A binder for this site on the antibiotic biosynthesis monooxygenase of Streptomyces sp. GS7 had to satisfy a chemically mixed surface. Helices and loops presented histidines, glutamines and an aspartate among small nonpolar residues, while an adjoining strand offered backbone groups for hydrogen bonding. The binder was a nanobody, numbered here sequentially along its chain. Every structure and outcome described was computed, and none was measured.

Target sequence: MQVMVRYTFRPERVDESVALLHAVHADLERARPRGQRYETCRLDGSGSFPALITSDGDPVAAPHHQLASFHRYLAALSEVCSEQPVATCVDEVGSYRPWETWA

Starting nanobody: QVQLVESGGGLVQAGGSLRLSCAASGFTYSIVSMRWYRQAPGKEREWVAAILTRNGKTYYADSVKGRFTISRDNAKNTVYLQMNSLKPEDTAVYYCNVTEMDPGYRLSGYWGQGTQVTVSA

Computed backbone of the complex, before any changes:
Amino acid sequence: MQVMVRYTFRPERVDESVALLHAVHADLERARPRGQRYETCRLDGSGSFPALITSDGDPVAAPHHQLASFHRYLAALSEVCSEQPVATCVDEVGSYRPWETWA
Amino acid sequence: QVQLVESGGGLVQAGGSLRLSCAASGFTYSIVSMRWYRQAPGKEREWVAAILTRNGKTYYADSVKGRFTISRDNAKNTVYLQMNSLKPEDTAVYYCNVTEMDPGYRLSGYWGQGTQVTVSA
């Protein structure tokens, strides 16, 4: 199951917000939670950062909630966001990762 | 109007216990998570514990694991933090944070005013 969460940051707070996101993703790489993909991108030329979170189980129980860095990022959102984050359930139509091993 | 009111703070000796409450009211839509944070003088606010409302799963910062328990009363929209084996390092203002999701899937976070916990040696 996949959820896309779109974060939109105030232009003057983008660097701070990216630093917070880098900490989250560094902790994800260290913890290597099973059954989860977590990708964050920036839309070109904007302050909009969609995150695509995929879980083979219940996305509400996704293991990134154990990370202190994730909750630090969440705590900053009221100060750094220019719009409320929007969470959208999405269906994967296709996926291609040629430099990764897949099952 | 959304309101979060923390209570249960106070002065306690090291090794003691306190139970914090955060009463949430005025929400129109679904609460999806509730969290406790704390801020000691001269330090950044840090995360303590979280509970996800749909499945009740709980998460804890390493510094409080085994000593603190987060729980929720579904009927009252109240979140609790049971704090046992308190240490002077736990001295801080404790804040609750609640995330609401509206029918358009917009997420809103709300903060309480905080409650002081002081742990004396």
């Amino acid at each position: 199951m996949q959820v896309m969460v779109r974060y939109t940051f105030r232009p003057e707070r983008v660097d701070e917000s990216v630093a917070l996101l880098h900490a989250v993703h560094a902790d994800l790489e260290r913890a290597r939670p099973r059954g989860q993909r977590y990708e964050t991108c920036r839309l070109d030329g904007s302050g909009s950062f969609p995150a695509l979170i995929t879980s083979d189980g219940d996305p509400v129980a996704a293991p990134h909630h154990q990370l202190a860095s994730f909750h630090r990022y969440l705590a900053a959102l009221s100060e750094v966001c220019s719009e409320q984050p929007v969470a959208t359930c999405v269906d994967e139509v296709g996926s291609y990762r040629p430099w990764e091993t897949w099952a | 109007q959304v309101q979060l009111v923390e209570s249960g703070g106070g002065l306690v000796q090291a090794g003691g216990s306190l139970r914090l409450s955060c009463a949430a009211s005025g929400f129109t839509y679904s609460i999806v998570s509730m969290r406790w944070y704390r801020q000691a003088p001269g330090k950044e606010r840090e995360w303590v514990a979280a509970i996800l409302t749909r499945n009740g799963k709980t998460y804890y910062a390493d510094s409080v694991k085994g000593r603190f328990t987060i729980s929720r009363d579904n009927a009252k929209n109240t979140v609790y933090l049971q704090m046992n084996s308190l240490k002077p390092e736990d001295t801080a203002v404790y804040y609750c944070n609640v995330t609401e999701m509206d029918p358009g899937y917009r997420l809103s976070g709300y903060w309480g005013q905080g409650t002081q916990v002081t742990v004396s040696a």

In the starting model, the nanobody's framework residues Tyr37, Trp47 and Trp111 covered a helical patch formed by the target's Ala68, His71 and Ala75. The CDR2 binding loop met the target between Asp58 and Gln66, and CDR3 ran alongside the target from Gln84 to Ala87.

The first round changed arginine 35 to tyrosine, alanine 50 to leucine, leucine 52 to aspartate and arginine 106 to leucine. Modelled with the target, the variant appeared a far weaker binder and was dropped. Leu52 had rested against the target's His65, and Arg106 against its Gln84, while Arg35 and Ala50 had grazed its His71. No reliable complex emerged, so no single mutation could be blamed.

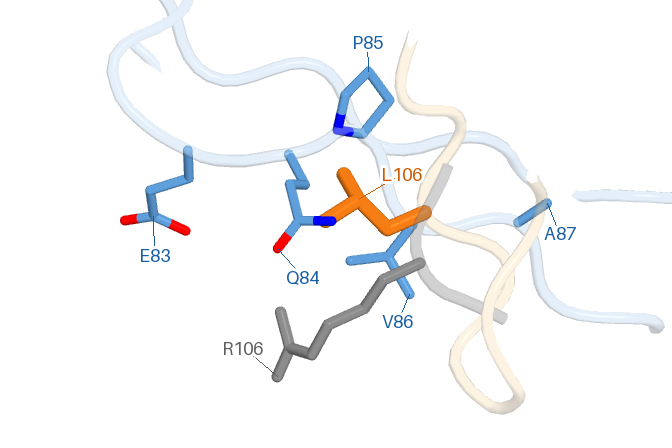
Arginine 106 to leucine, overlaid on the earlier pose beside target residues Glu83 to Ala87, with the old side chain gray, the new one orange and the target blue. Here and below, any dashes link polar atoms that lie close in one sampled model; the text follows the consensus of the predictions, so the two can differ.

Round two changed lysine 57 to leucine in CDR2, which tightened the predicted hold and gave a new best design so far. Both side chains only brushed the target's Ala61, but the pose shifted. Nanobody Leu52 now reached that alanine, Tyr59 hydrogen-bonded to its backbone, and Arg54 lost its salt bridge to the target's Asp58. The gain may have come from this reseating.

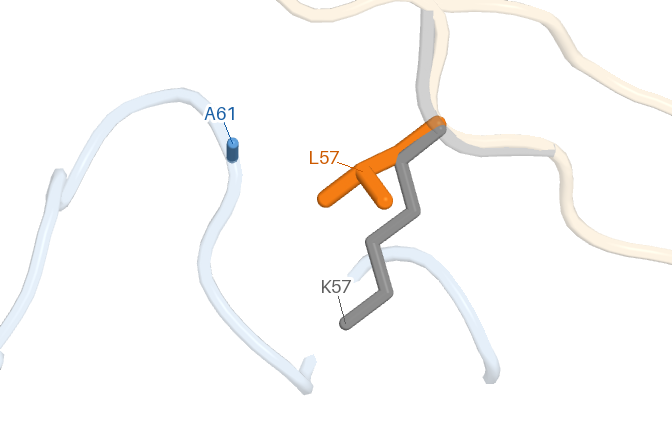
Lysine 57 to leucine, near the target's Ala61.

Round three combined leucine 52 to isoleucine, tyrosine 105 to asparagine, arginine 106 to aspartate and leucine 107 to phenylalanine. The result was a much weaker predicted hit than the best design so far, with no dependable pose. Tyr105 and Leu107 had formed backbone hydrogen bonds with the target's Ala87 and Pro85, respectively. Such strand-like pairing needs a precise loop shape, which replacing neighbouring residues may have disturbed.

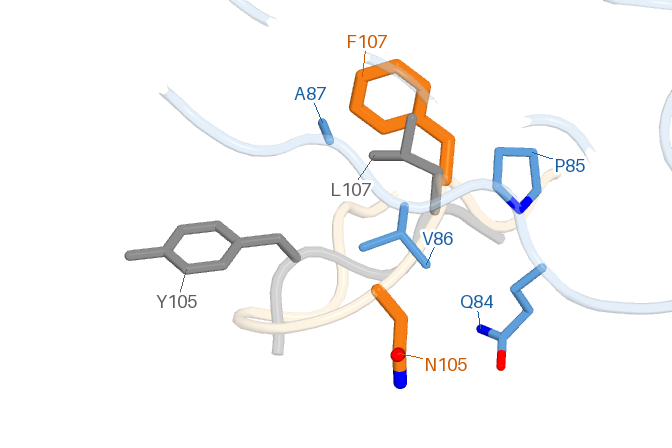
Leucine 107 to phenylalanine and tyrosine 105 to asparagine, overlaid on the earlier pose beside target residues Gln84 to Ala87.

Round four changed arginine 35 to leucine, alanine 50 to valine, arginine 54 to phenylalanine and tyrosine 105 to serine. In the model this variant seemed a far poorer binder, and its position was uncertain. The mutations altered both the surface facing the target's His71, where Arg35 had lain, and the residue paired with its Ala87. Either could have mattered.

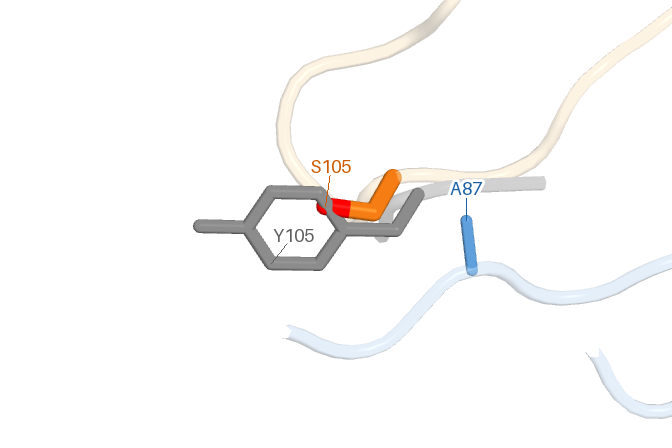
Tyrosine 105 to serine, overlaid on the earlier pose near the target's Ala87.

In round five, arginine 54 to glycine, tyrosine 59 to arginine, tyrosine 105 to isoleucine and serine 108 to aspartate greatly loosened the predicted hold. Tyr59 had laid its ring against the target's His65 and Gln66, and Ser108 had hydrogen-bonded to its Gln84. Both neutral residues became charged, but without a trustworthy pose their effects could not be separated from the others.

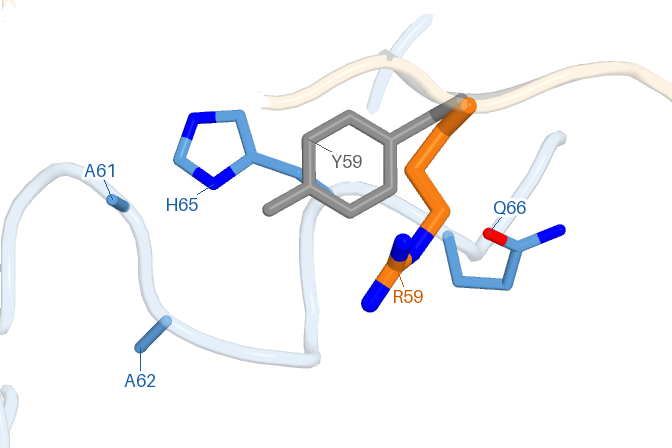
Tyrosine 59 to arginine, overlaid on the earlier pose among the target's Ala61, Ala62, His65 and Gln66.

Round six changed only serine 108 to lysine, giving a weaker predicted hit than the best design so far. The lysine lay against the target's Gln84 without the serine's hydrogen bond, and a new bond from nanobody Arg35 to target His71 did not compensate. A flexible, charged chain may have been a poor partner for the glutamine.

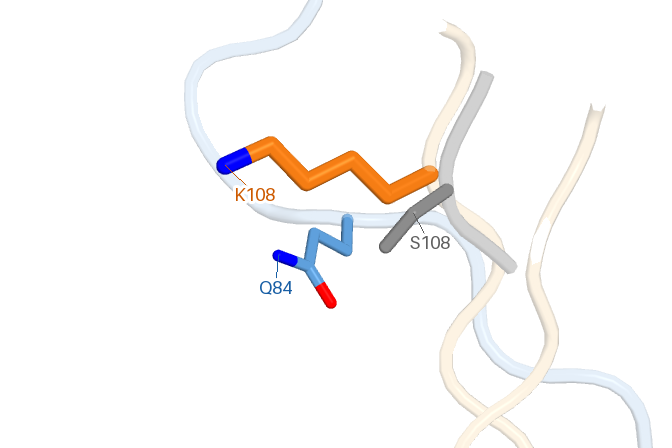
Serine 108 to lysine, beside the target's Gln84.

Round seven changed leucine 52 to lysine. The modelled variant seemed no different as a binder and was not kept. Lysine preserved the contact with the target's His65 and exchanged its Ala61 for Val60, presumably using its hydrocarbon stem much as leucine had. Nanobody Arg54 and Leu57 gained contacts while Arg35 lost one, an apparently even trade.

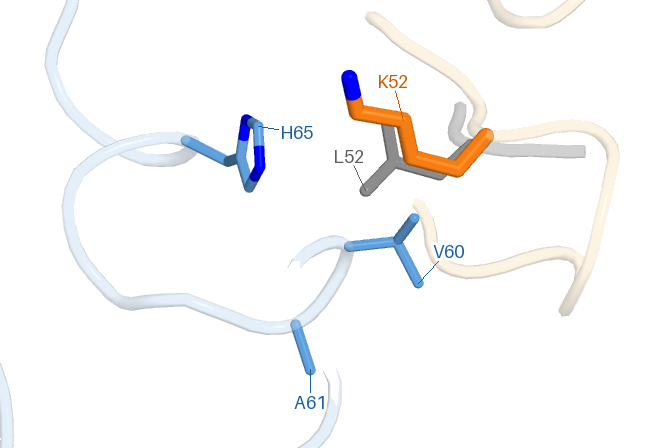
Leucine 52 to lysine, near the target's Val60, Ala61 and His65.

Round eight brought arginine 54 to asparagine, tyrosine 59 to methionine, arginine 106 to isoleucine and leucine 107 to threonine. Together they left the computed hold much looser, with no settled pose. Methionine lacked the flat ring that had met the target's His65 and Gln66, and threonine offered less nonpolar surface for its Pro85. Both were plausible costs, though neither was isolated.

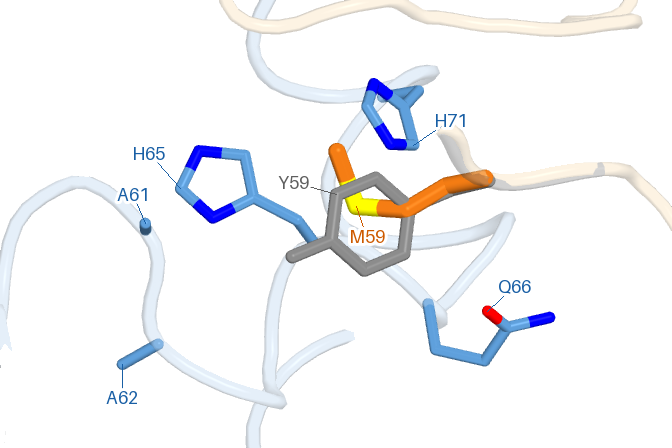
Tyrosine 59 to methionine, overlaid on the earlier pose near the target's Ala61, His65, Gln66 and His71.

Round nine changed arginine 54 to alanine, tyrosine 59 to leucine, glycine 104 to phenylalanine and arginine 106 to asparagine. This was a far weaker predicted hit that could not be placed reliably. Besides removing the ring at 59, it put a bulky residue where Gly104 had skimmed the target's Val86. Glycine permits backbone angles that other residues resist, so CDR3 may have been strained.

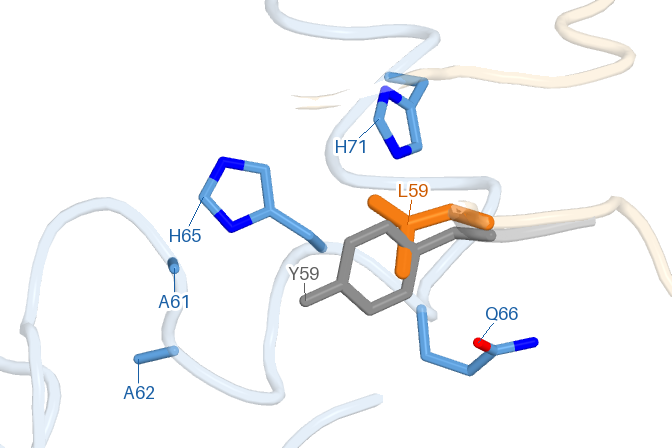
Tyrosine 59 to leucine, overlaid on the earlier pose near the target's Ala61, His65, Gln66 and His71.

Round ten changed leucine 57 to aspartate. In the modelled complex the variant seemed about as good a binder, and leucine was retained. Aspartate, too, only brushed the target's Ala61. Since such different side chains served equally, the gain in round two probably owed more to removing lysine than to adding a nonpolar group.

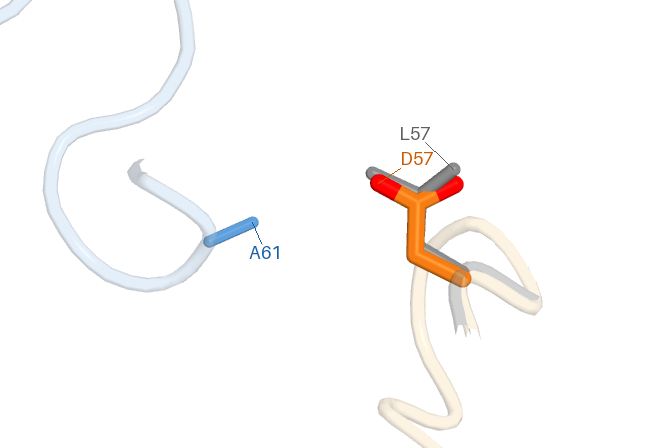
Leucine 57 to aspartate, near the target's Ala61.

In round eleven, leucine 52 to arginine, tyrosine 105 to phenylalanine, arginine 106 to lysine and leucine 107 to tyrosine sharply loosened the predicted hold. The changes at 105 and 106 were conservative, but tyrosine at 107 put a larger, more polar group where leucine had fitted against the target's Pro85. With no credible pose, that remained only one possible cause.

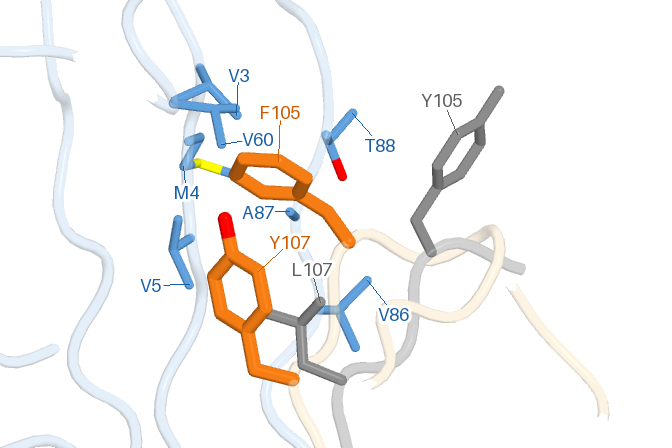
Tyrosine 105 to phenylalanine and leucine 107 to tyrosine, overlaid on the earlier pose near target residues Val3 to Val5 and Val86 to Thr88.

Round twelve changed alanine 50 to proline, producing a much weaker predicted hit than the best design so far. The alanine had made only slight contact with the target's His71, yet the variant had no dependable pose. Proline lacks a backbone NH and restricts the chain, so it probably distorted the strand leading into CDR2.

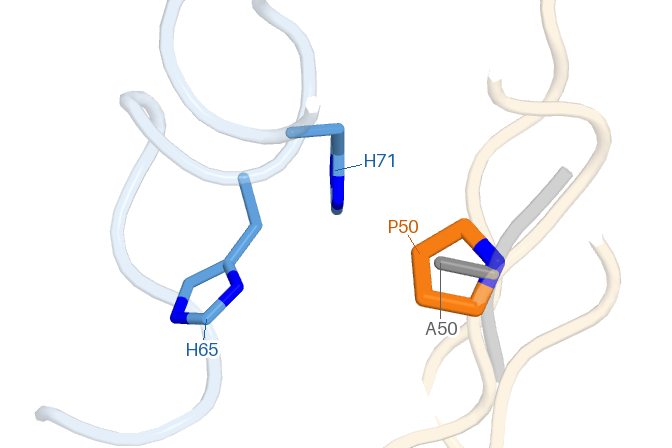
Alanine 50 to proline, near the target's His65 and His71.

Round thirteen changed tyrosine 105 to isoleucine alone. The modelled variant appeared a far weaker binder and found no reliable position. Tyr105 had bonded to the target's Ala87 through its backbone, which isoleucine could in principle also do, so the contacts did not explain the loss. The tyrosine side chain may have supported the shape of CDR3. This mutation could by itself have accounted for round five.

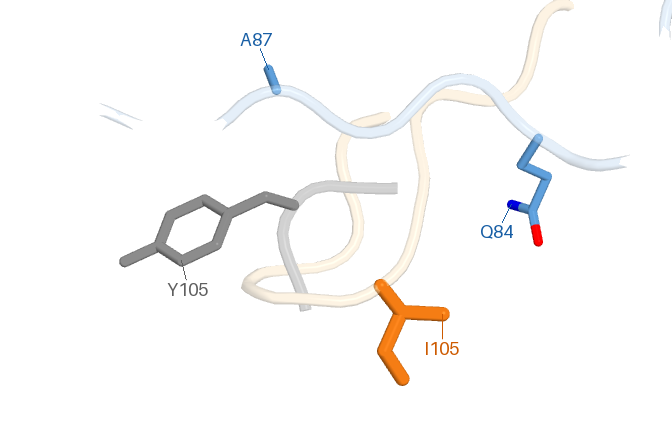
Tyrosine 105 to isoleucine, overlaid on the earlier pose near the target's Gln84 and Ala87.

In round fourteen, asparagine 55 to histidine left the predicted hold far looser. The asparagine had lightly touched the target's Ala61, whereas the histidine kept no steady contact and the pose shifted. So small a lost contact hardly explained the result, although the rigid ring may have suited this part of CDR2 poorly.

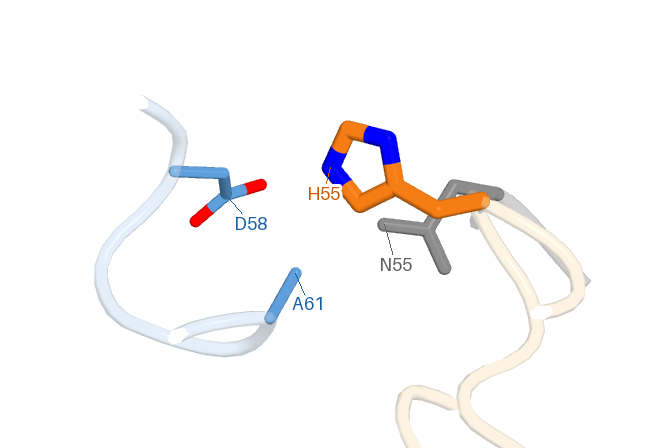
Asparagine 55 to histidine, near the target's Asp58 and Ala61.

Round fifteen combined asparagine 55 to arginine, leucine 57 to valine, tyrosine 59 to phenylalanine and serine 108 to phenylalanine. This was a stronger predicted hit and became the best design so far, with all four mutations carried forward. The long, positive Arg55 formed a salt bridge with the target's Asp58, and Val57 settled against its Ala61. Phe59 gave up the hydrogen bond to that alanine but lay against it, as well as against the target's His65 and Gln66. Phe108 likewise replaced a hydrogen bond with close contact at the target's Gln84, where a flat ring may have suited the amide better than lysine had. No mutation could be credited individually.

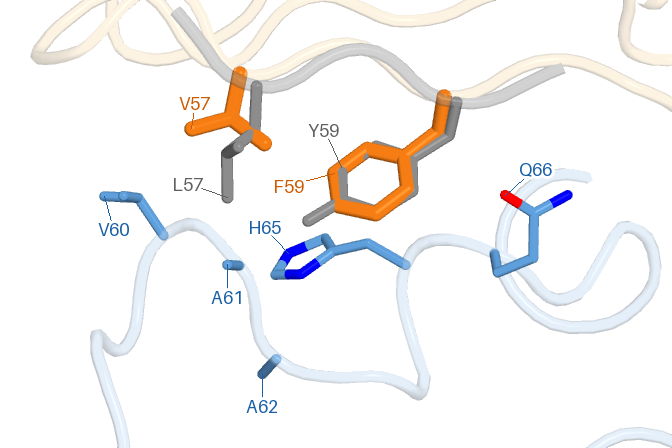
Tyrosine 59 to phenylalanine and leucine 57 to valine, beside target residues Val60 to Ala62, His65 and Gln66.

Round sixteen changed arginine 106 to valine. Modelled with the target, the variant seemed a weaker binder and was set aside. Arginine had only skimmed the target's Gln84, Pro85 and Val86, whereas valine sat closely against the glutamine and nanobody Tyr105 gained contact with the target's Ala87. These closer contacts did not account for the decline.

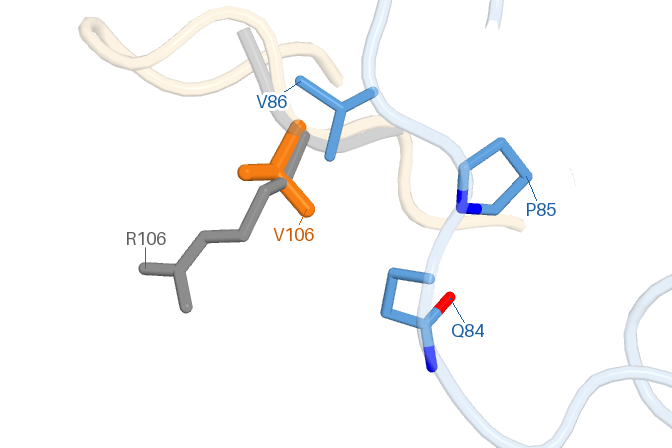
Arginine 106 to valine, beside the target's Gln84, Pro85 and Val86.

In round seventeen, phenylalanine 59 to isoleucine loosened the predicted hold. Isoleucine still met the target's His65 and Gln66 but no longer reached its Ala61. Nanobody Trp47 also lost contact with target Gln66, and Val57 with target Ala61. The broad ring had apparently helped seat its neighbours, which a branched aliphatic group did less well.

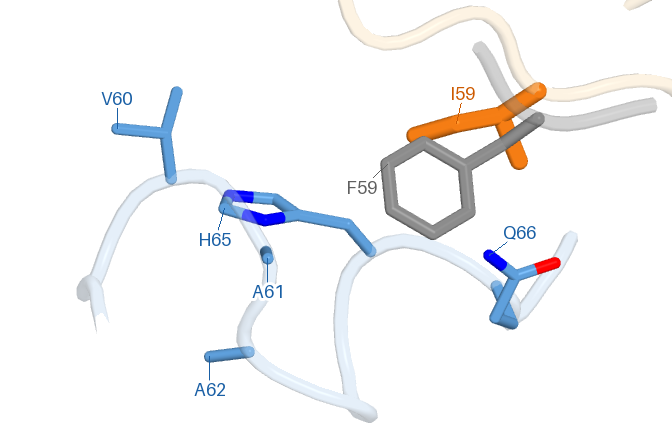
Phenylalanine 59 to isoleucine, beside target residues Val60 to Ala62, His65 and Gln66.

Round eighteen changed valine 57 to isoleucine, tyrosine 105 to proline, arginine 106 to isoleucine and leucine 107 to proline. The product was a far weaker predicted hit, without a reliable pose. Prolines cannot donate backbone hydrogen bonds, and these occupied the very positions paired with the target's Ala87 and Pro85. Disrupted pairing was a likely contributor.

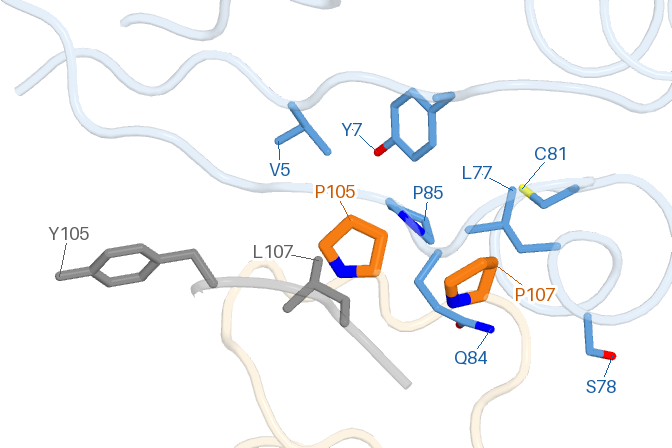
Leucine 107 to proline and tyrosine 105 to proline, overlaid on the earlier pose near the target's Val5, Tyr7, Leu77, Gln84 and Pro85.

Round nineteen changed leucine 52 to aspartate, phenylalanine 59 to isoleucine, tyrosine 105 to glycine and phenylalanine 108 to leucine. In the model it appeared a much weaker binder, with no assured placement. It repeated the unfavorable mutation at 59, stripped the side chain from 105, and put a negative charge where Leu52 had met the target's Val60 and His65. Their separate costs were unresolved.

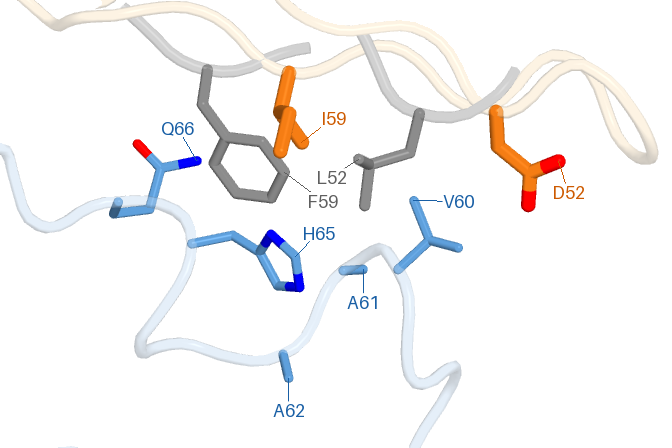
Phenylalanine 59 to isoleucine and leucine 52 to aspartate, overlaid on the earlier pose beside target residues Val60 to Ala62, His65 and Gln66.

The best design overall came from round fifteen and differed from the start at Arg55, Val57, Phe59 and Phe108. It was predicted to bind better than the starting nanobody, although its modelled interface was only moderately certain.

Final nanobody: QVQLVESGGGLVQAGGSLRLSCAASGFTYSIVSMRWYRQAPGKEREWVAAILTRRGVTFYADSVKGRFTISRDNAKNTVYLQMNSLKPEDTAVYYCNVTEMDPGYRLFGYWGQGTQVTVSA

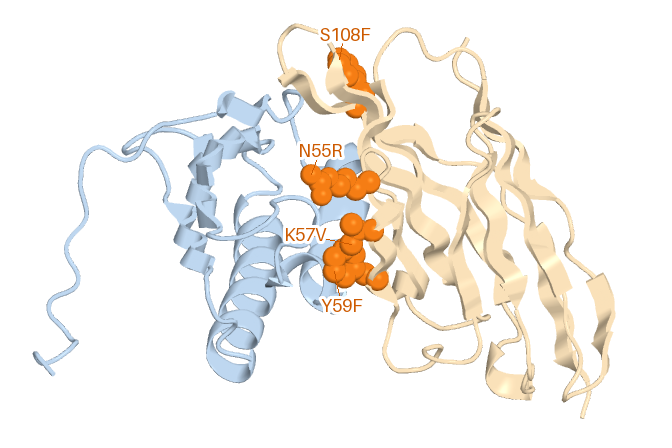
The whole final complex, with the target pale blue, the nanobody pale orange and the side chains that differ from the start as orange spheres.

For this target, the predictions favored a CDR3 able to pair its backbone with the target's Pro85 and Ala87, keeping nanobody Tyr105, Arg106 and Leu107. Every variant that replaced Tyr105 fared far worse, though only isoleucine was tried alone. In CDR2 they favored an aromatic ring at 59 against the target's Ala61, His65 and Gln66, while position 52 accepted either leucine or lysine beside its His65. Arg55 opposite the target's Asp58, Val57 at its Ala61 and Phe108 at its Gln84 were favored as a group with Phe59.

The framework residues Tyr37, Trp47 and Trp111 covered the target's helical patch, and nanobody Glu44 formed a salt bridge with target Arg72, but none of these was varied. The single mutations argued against proline at nanobody position 50, histidine at 55, lysine at 57 or 108, isoleucine at 59 or 105, and valine at 106.